Our target was a RelE/ParE family toxin from Planctomycetota, or possibly one domain of it, belonging to a type II toxin-antitoxin system. Its site spanned a helix, where hydrophobic side chains lay among lysines and arginines, and neighbouring strands and loops bearing tyrosines and acidic residues.

The target had this sequence: MAKWKIELKDVGPGRACETVVVEAENLVKAKVHAMRACRRHLPGGDIYLEAEGHYRYLVIYNLDEVGEVQLTCLDARSRGAAQPRQVQESESLT

We began with this 63-residue minibinder: RRDARDAFEKFKEEVEKEIKKGGGEFKVNPELLSLFSEFISDDDDEGEIDEEDVKAFAMAMFD

The predicted pose of the binder on its target:
Amino acid sequence: MAKWKIELKDVGPGRACETVVVEAENLVKAKVHAMRACRRHLPGGDIYLEAEGHYRYLVIYNLDEVGEVQLTCLDARSRGAAQPRQVQESESLT
Amino acid sequence: RRDARDAFEKFKEEVEKEIKKGGGEFKVNPELLSLFSEFISDDDDEGEIDEEDVKAFAMAMFD
């Protein structure tokens, strides 16, 4: 189970900019949560996410582009767990 | 972009057919699972996809 940050960007007629954090086991389940968040701003109709980049999706509502969603995996091991060697001592010693 | 739209529409048609057949509830068959896998797969998707995922995704898409 991982934590996912879901950022809605200009979604729907209200141009909602909303951030929620959910727990999901994988990307597919996280995308379900993202669609449910978009559904709150888009009553009725058909919604799907069209891949635009790394964890970035266009929100498609009744075949129209109505916003974007950005997903971020917040699992400590996945998010920034790989530590650049430059980070460890050089900043704190000087 | 038209390819993603085509995949979505094919998936939607299959879901609607299964819902009609099941009287408002649908069952995921191997063809629907395959369609979903091709539709949802991208470079970032590493998990296995099962029937529960297809059902949950479809419910969110067509609420």

All structures and binding outcomes here were computed, not measured.

At the outset, the binder's first helix laid Phe8 against target Asp46 and Tyr48. Its second helix reached target Val28 and Tyr48, and its third ran along target Val28, Val32 and Met35. Each trial altered the best design so far, which we will call the reference.

Trial 1 made the substitutions R1K and F62L, and predicted affinity was about the same. The binder's first residue gave up a faint contact with target Glu50. At the end of the third helix, Phe62 had rested on target Asp46, which leucine only grazed. Neither original side chain seemed essential, and the starting design remained the reference.

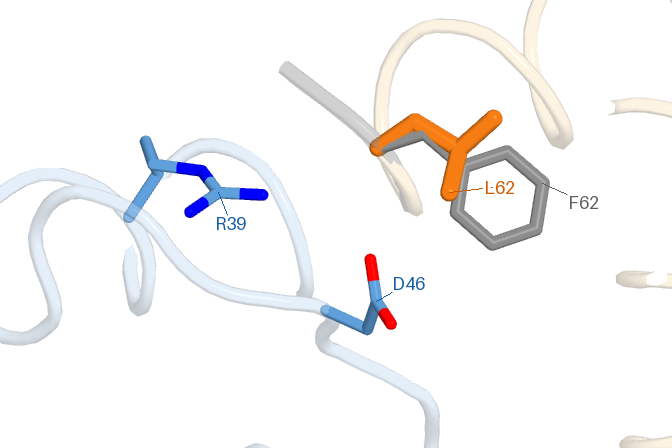
F62L is shown with the old side chain in gray, the new one in orange, and target Arg39 and Asp46 in blue. The close-ups each come from a single predicted structure, whose polar contacts are dashed; the discussion ignores those that don't recur across predictions.

Trial 2 combined I49Y, F57R and M61K, and came out far behind in the prediction. Binder Ile49 had covered target Val28, Phe57 had lain across target Lys31, Val32 and Met35, and Met61 had also touched that methionine. The variant could not be placed reliably, so its contacts were unknown. Plausibly, two new positive charges were ill suited to a hydrophobic patch with a positive rim.

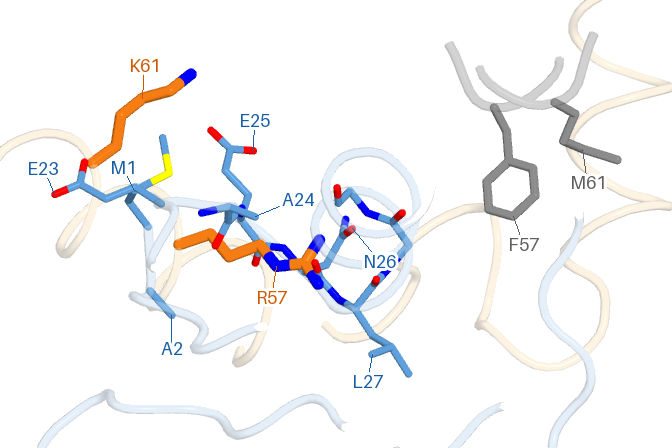
M61K and F57R are laid onto the earlier design's pose, with target residues including Leu27, Val28 and Lys29.

Trial 3, F26L with F36L, outperformed the reference in silico. Binder position 26, in a loop, had no lasting target contact either way, while position 36, in the second helix, lost its hold on target Val28. Elsewhere, binder Asp43 gained a salt bridge to target Lys31. The contacts at the substituted positions did not explain the gain. Both leucines were carried forward.

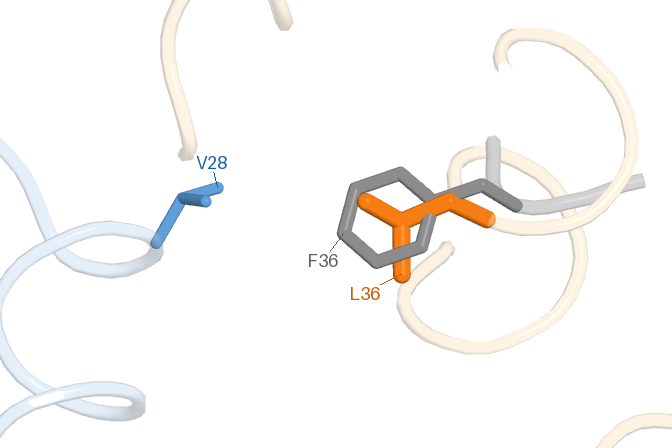
F36L is shown beside target Val28.

Trial 4 brought F57Y and D63N, with essentially no change in predicted affinity. The binder's new tyrosine covered target Val28, Val32 and Met35 just as phenylalanine had, suggesting that either ring could serve. Its terminal residue still only brushed target Arg39, now along with Gly44. The reference stood.

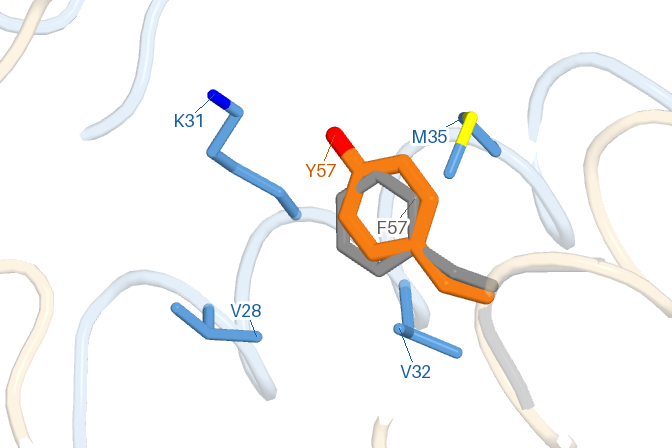
F57Y is shown with target Val28, Lys31, Val32 and Met35.

Trial 5 introduced F8L, M61Y and F62D, giving a much poorer predicted binder. In the reference, binder Phe8 spanned target Asp46, Tyr48 and Leu63, whereas leucine reached only Asp46. Binder Tyr61 still hydrogen bonded to target Ile47, but the backbone-to-backbone pairing and the packing on target Met35 were gone. Binder Asp62 lost contact with target Asp46, perhaps through charge repulsion. Any of these could have contributed.

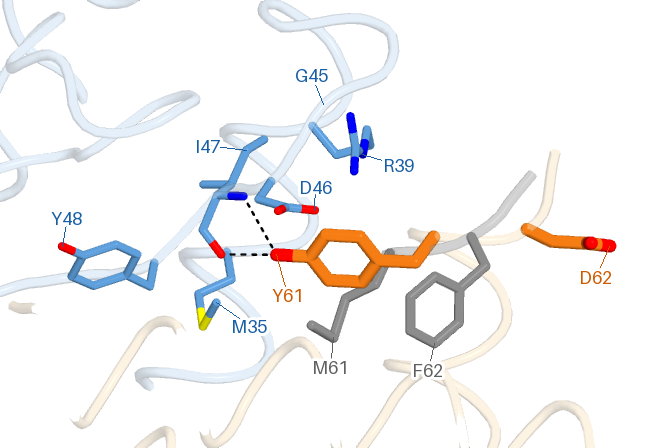
M61Y and F62D are shown near target Met35, Arg39, Asp46 and Ile47, with the old binder laid onto the new pose.

In trial 6, R5Q, F8T and F62V underperformed in silico. Binder Gln5 kept arginine's contact with target Leu63, but Thr8 touched only target Tyr48, and Val62 hardly reached target Asp46. Since a similar loosening at position 62 had been tolerated in trial 1, loss of the broad ring at position 8 was the likelier cause.

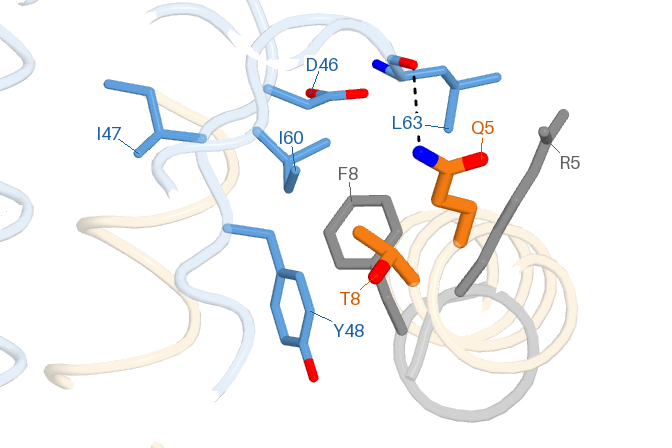
F8T and R5Q are shown with target Asp46, Tyr48 and Leu63.

Trial 7 made R1S, K12R and F57Y, and came out far ahead in the prediction. Where binder Arg1 had leaned on target Glu50, serine hydrogen bonded to it through the backbone. In the first helix, Arg12 preserved lysine's salt bridge to target Asp46, using a guanidinium group well shaped for pairing with a carboxylate. Binder Tyr57 added target Lys31 to the ring's contacts. F57Y had brought no evident gain in trial 4, which hinted at the other substitutions or the combination. All three entered the reference.

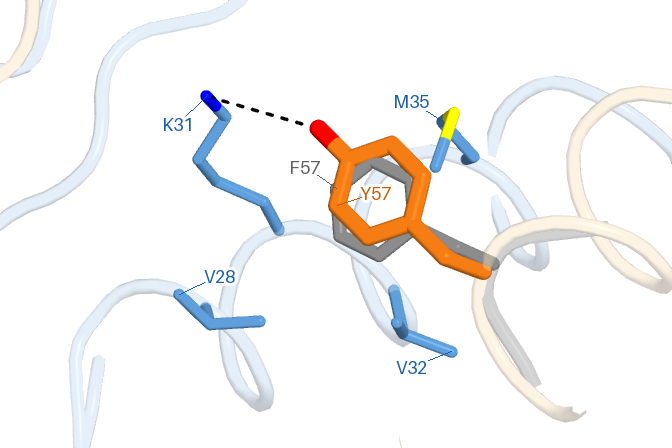
F57Y appears against target Val28, Lys31, Val32 and Met35.

With D44V, F62L and D63N in trial 8, predicted affinity was higher. In the binder's loop between the second and third helices, Asp44 had only skimmed target His54, but valine nestled against target Leu27, His54 and Tyr55. A nonpolar side chain plausibly suited that patch better than a charge. Binder Leu62 loosened from target Asp46, the backbone of Asn63 bonded to target Arg39, and binder Ile40 and Asp42 gained polar contacts with target Lys31. No substitution was tested alone, and all three were kept.

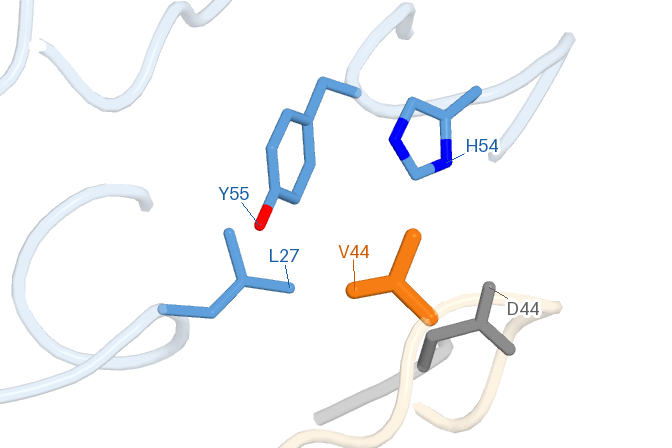
D44V is shown with target Leu27, His54 and Tyr55.

The substitutions of trial 9, A4R, R5K and L33M, were expected to reduce affinity. Binder positions 4 and 5 still touched target Glu50 and Leu63 respectively, with no salt bridge from the new arginine, and position 33 stayed off the interface. The cost may have been indirect: binder Ile40 and Asp42 lost hydrogen bonds to target Lys31 and Tyr57, and binder Val44 left target Leu27, although binder Asp43 picked up the two polar partners.

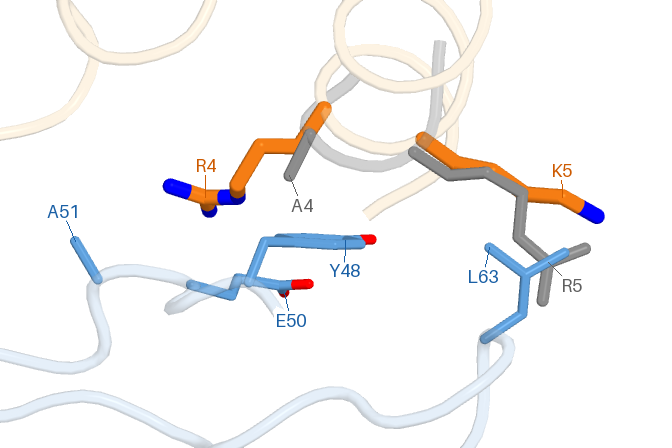
A4R and R5K are shown near target Tyr48, Glu50, Ala51 and Leu63.

Trial 10 tested A4L, F8H and L62Q, and underperformed by a wide margin in silico. Binder Leu4 and Gln62 made much the same contacts as their predecessors. His8, however, held only target Tyr48, losing Asp46 and Leu63, and binder Ser1 lost its bond to target Glu50. A smaller, more polar ring was apparently a poor stand-in for phenylalanine.

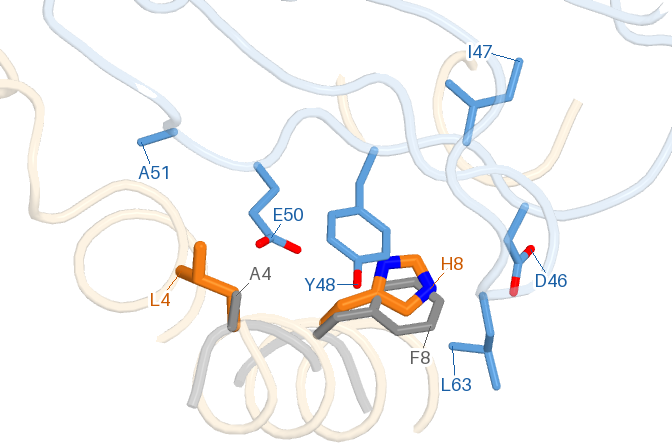
F8H and A4L are shown with target Asp46, Tyr48, Glu50 and Leu63.

For trial 11, F8I, R12V and D53K, predicted affinity was far lower. No dependable model of the complex emerged, so we can reason only from what was removed: the binder's Phe8 ring, the salt bridge from Arg12 to target Asp46, and another from Asp53 to target Lys29. In the old pose, binder Lys53 would have faced a like charge.

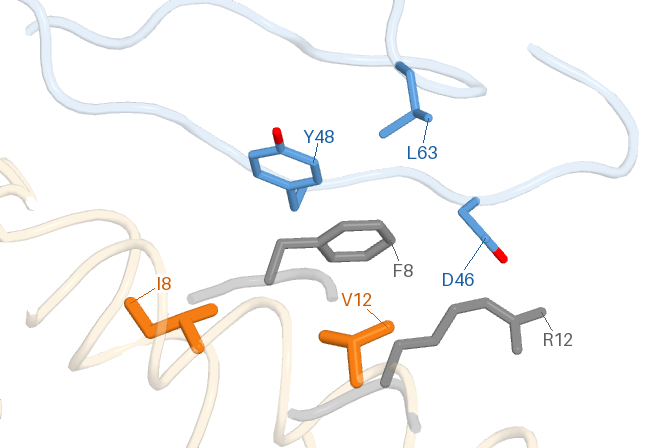
F8I and R12V are laid onto the earlier design's pose beside target Asp46, Tyr48 and Leu63.

Trial 12 joined A4R, I40V and E46T, and came out behind in the prediction. The binder's loop residue Glu46 had lain on target Leu27 and Val28 and hydrogen bonded to the latter's backbone, while the shorter threonine kept only Leu27. Binder Val40 also fell short of target Val28, and Arg4 scarcely met target Glu50. Reduced coverage of that valine offered a reasonable explanation.

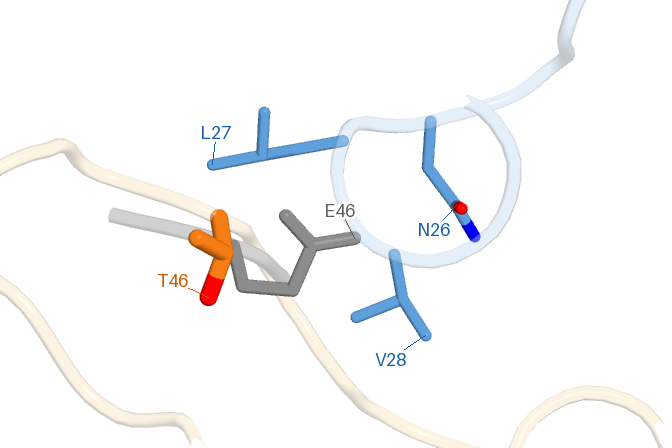
E46T is shown with target Asn26, Leu27 and Val28.

Trial 13, with F8A, D42N and N63T, yielded a far poorer predicted binder. Binder Ala8 retained only target Tyr48. Binder Asp42 had formed a salt bridge with target Lys31, touched Ala51 and hydrogen bonded to the target's Tyr57. Asparagine, similar in size but neutral, did none of this, suggesting that the charge mattered. Binder Thr63 kept the backbone bond to target Arg39, so suspicion fell on the first two substitutions.

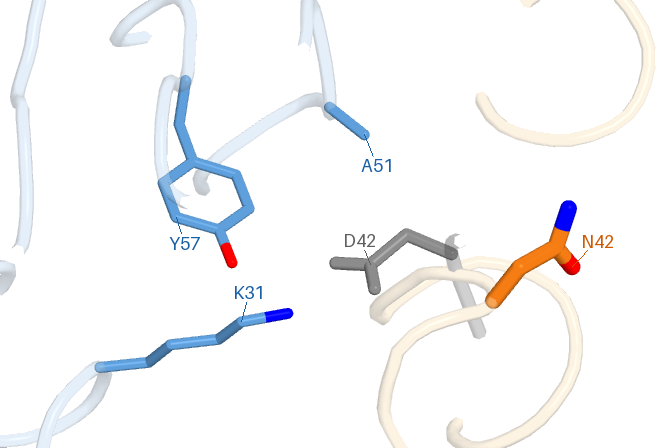
D42N is shown with target Lys31, Ala51 and Tyr57.

In trial 14, R12S, E46I and A60S were expected to reduce affinity sharply. Binder Ser12 could not form the salt bridge to target Asp46, and Ile46 lost target Leu27 and Val28. In the third helix, Ser60 stayed on target Met35 and traded a backbone bond to Arg39 for a hydrogen bond to Arg36. The start of the first helix also let go of target Glu50 and Leu63, so the losses probably added up.

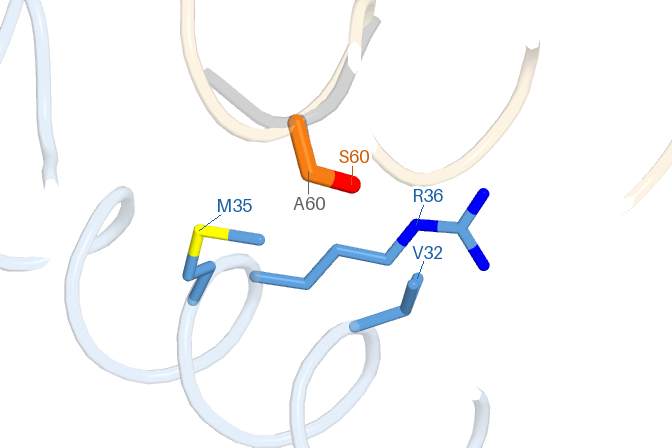
A60S is shown beside target Val32, Met35 and Arg36.

Trial 15 made V44I, E46F and A60E, and fell far behind in the prediction. Binder Glu60 gained a salt bridge to target Arg36 and packing on Val32. Yet binder Ile44 and Phe46 both lost steady contact, releasing target Leu27, Val28, His54 and Tyr55. The new ion pair seemingly could not offset this, and more hydrophobic bulk in the loop had not produced more packing.

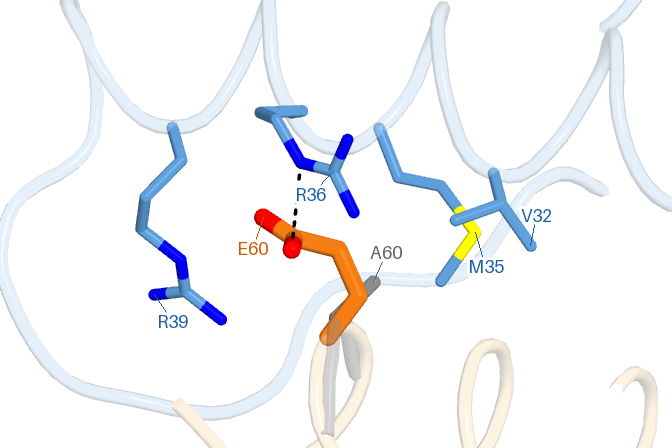
A60E is shown with target Val32, Met35, Arg36 and Arg39.

Trial 16 combined R5F, E46V and D53I, and greatly underperformed in silico. Binder Phe5 added target Tyr48 to its contact with Leu63, but binder Phe8 lost that leucine. Binder Val46 left the interface, and Ile53 touched target Val28 and Lys29 without aspartate's salt bridge. The lost polar interactions may have outweighed the new packing.

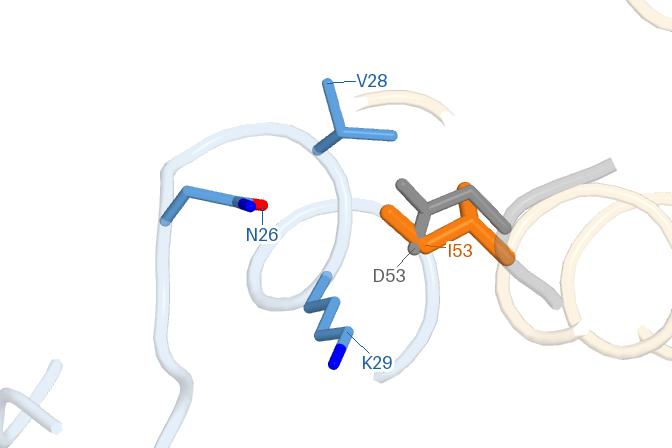
D53I is shown near target Asn26, Val28 and Lys29.

The best design overall was therefore that of trial 8, a far better predicted binder than the start, with a confidently modelled interface. It carried R1S, K12R, F26L, F36L, D44V, F57Y, F62L and D63N.

Here is its sequence: SRDARDAFEKFREEVEKEIKKGGGELKVNPELLSLLSEFISDDVDEGEIDEEDVKAYAMAMLN

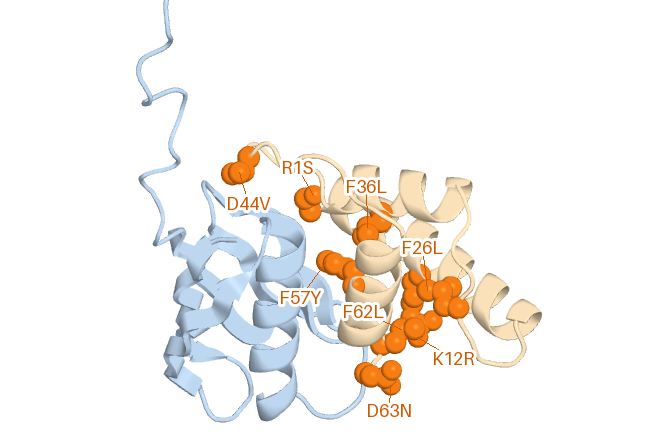
The whole final complex is shown with the target in pale blue, the binder in pale orange, and side chains that differ from the start as orange spheres.

So what did this target want from a binder? On the first helix, the predictions favored phenylalanine at position 8, spanning target Asp46, Tyr48 and Leu63, and a positive residue at 12 to pair with target Asp46. In and around the loop, they favored isoleucine at 40 on target Val28, aspartate at 42 for target Lys31, valine at 44 against target Leu27, His54 and Tyr55, and glutamate at 46 to reach the backbone of target Val28. On the third helix, they favored aspartate at 53 opposite target Lys29, an aromatic ring at 57 over target Val32 and Met35, and alanine and methionine at 60 and 61, whose backbones bonded to target Arg39 and, from 61, Ile47.

Binder positions 62 and 63 looked more forgiving. The predictions disfavored designs that replaced binder Phe8 or Glu46, removed the salt bridges, or put charges over the target's hydrophobic helix face, although, with substitutions always arriving in groups, each of these preferences remained an inference.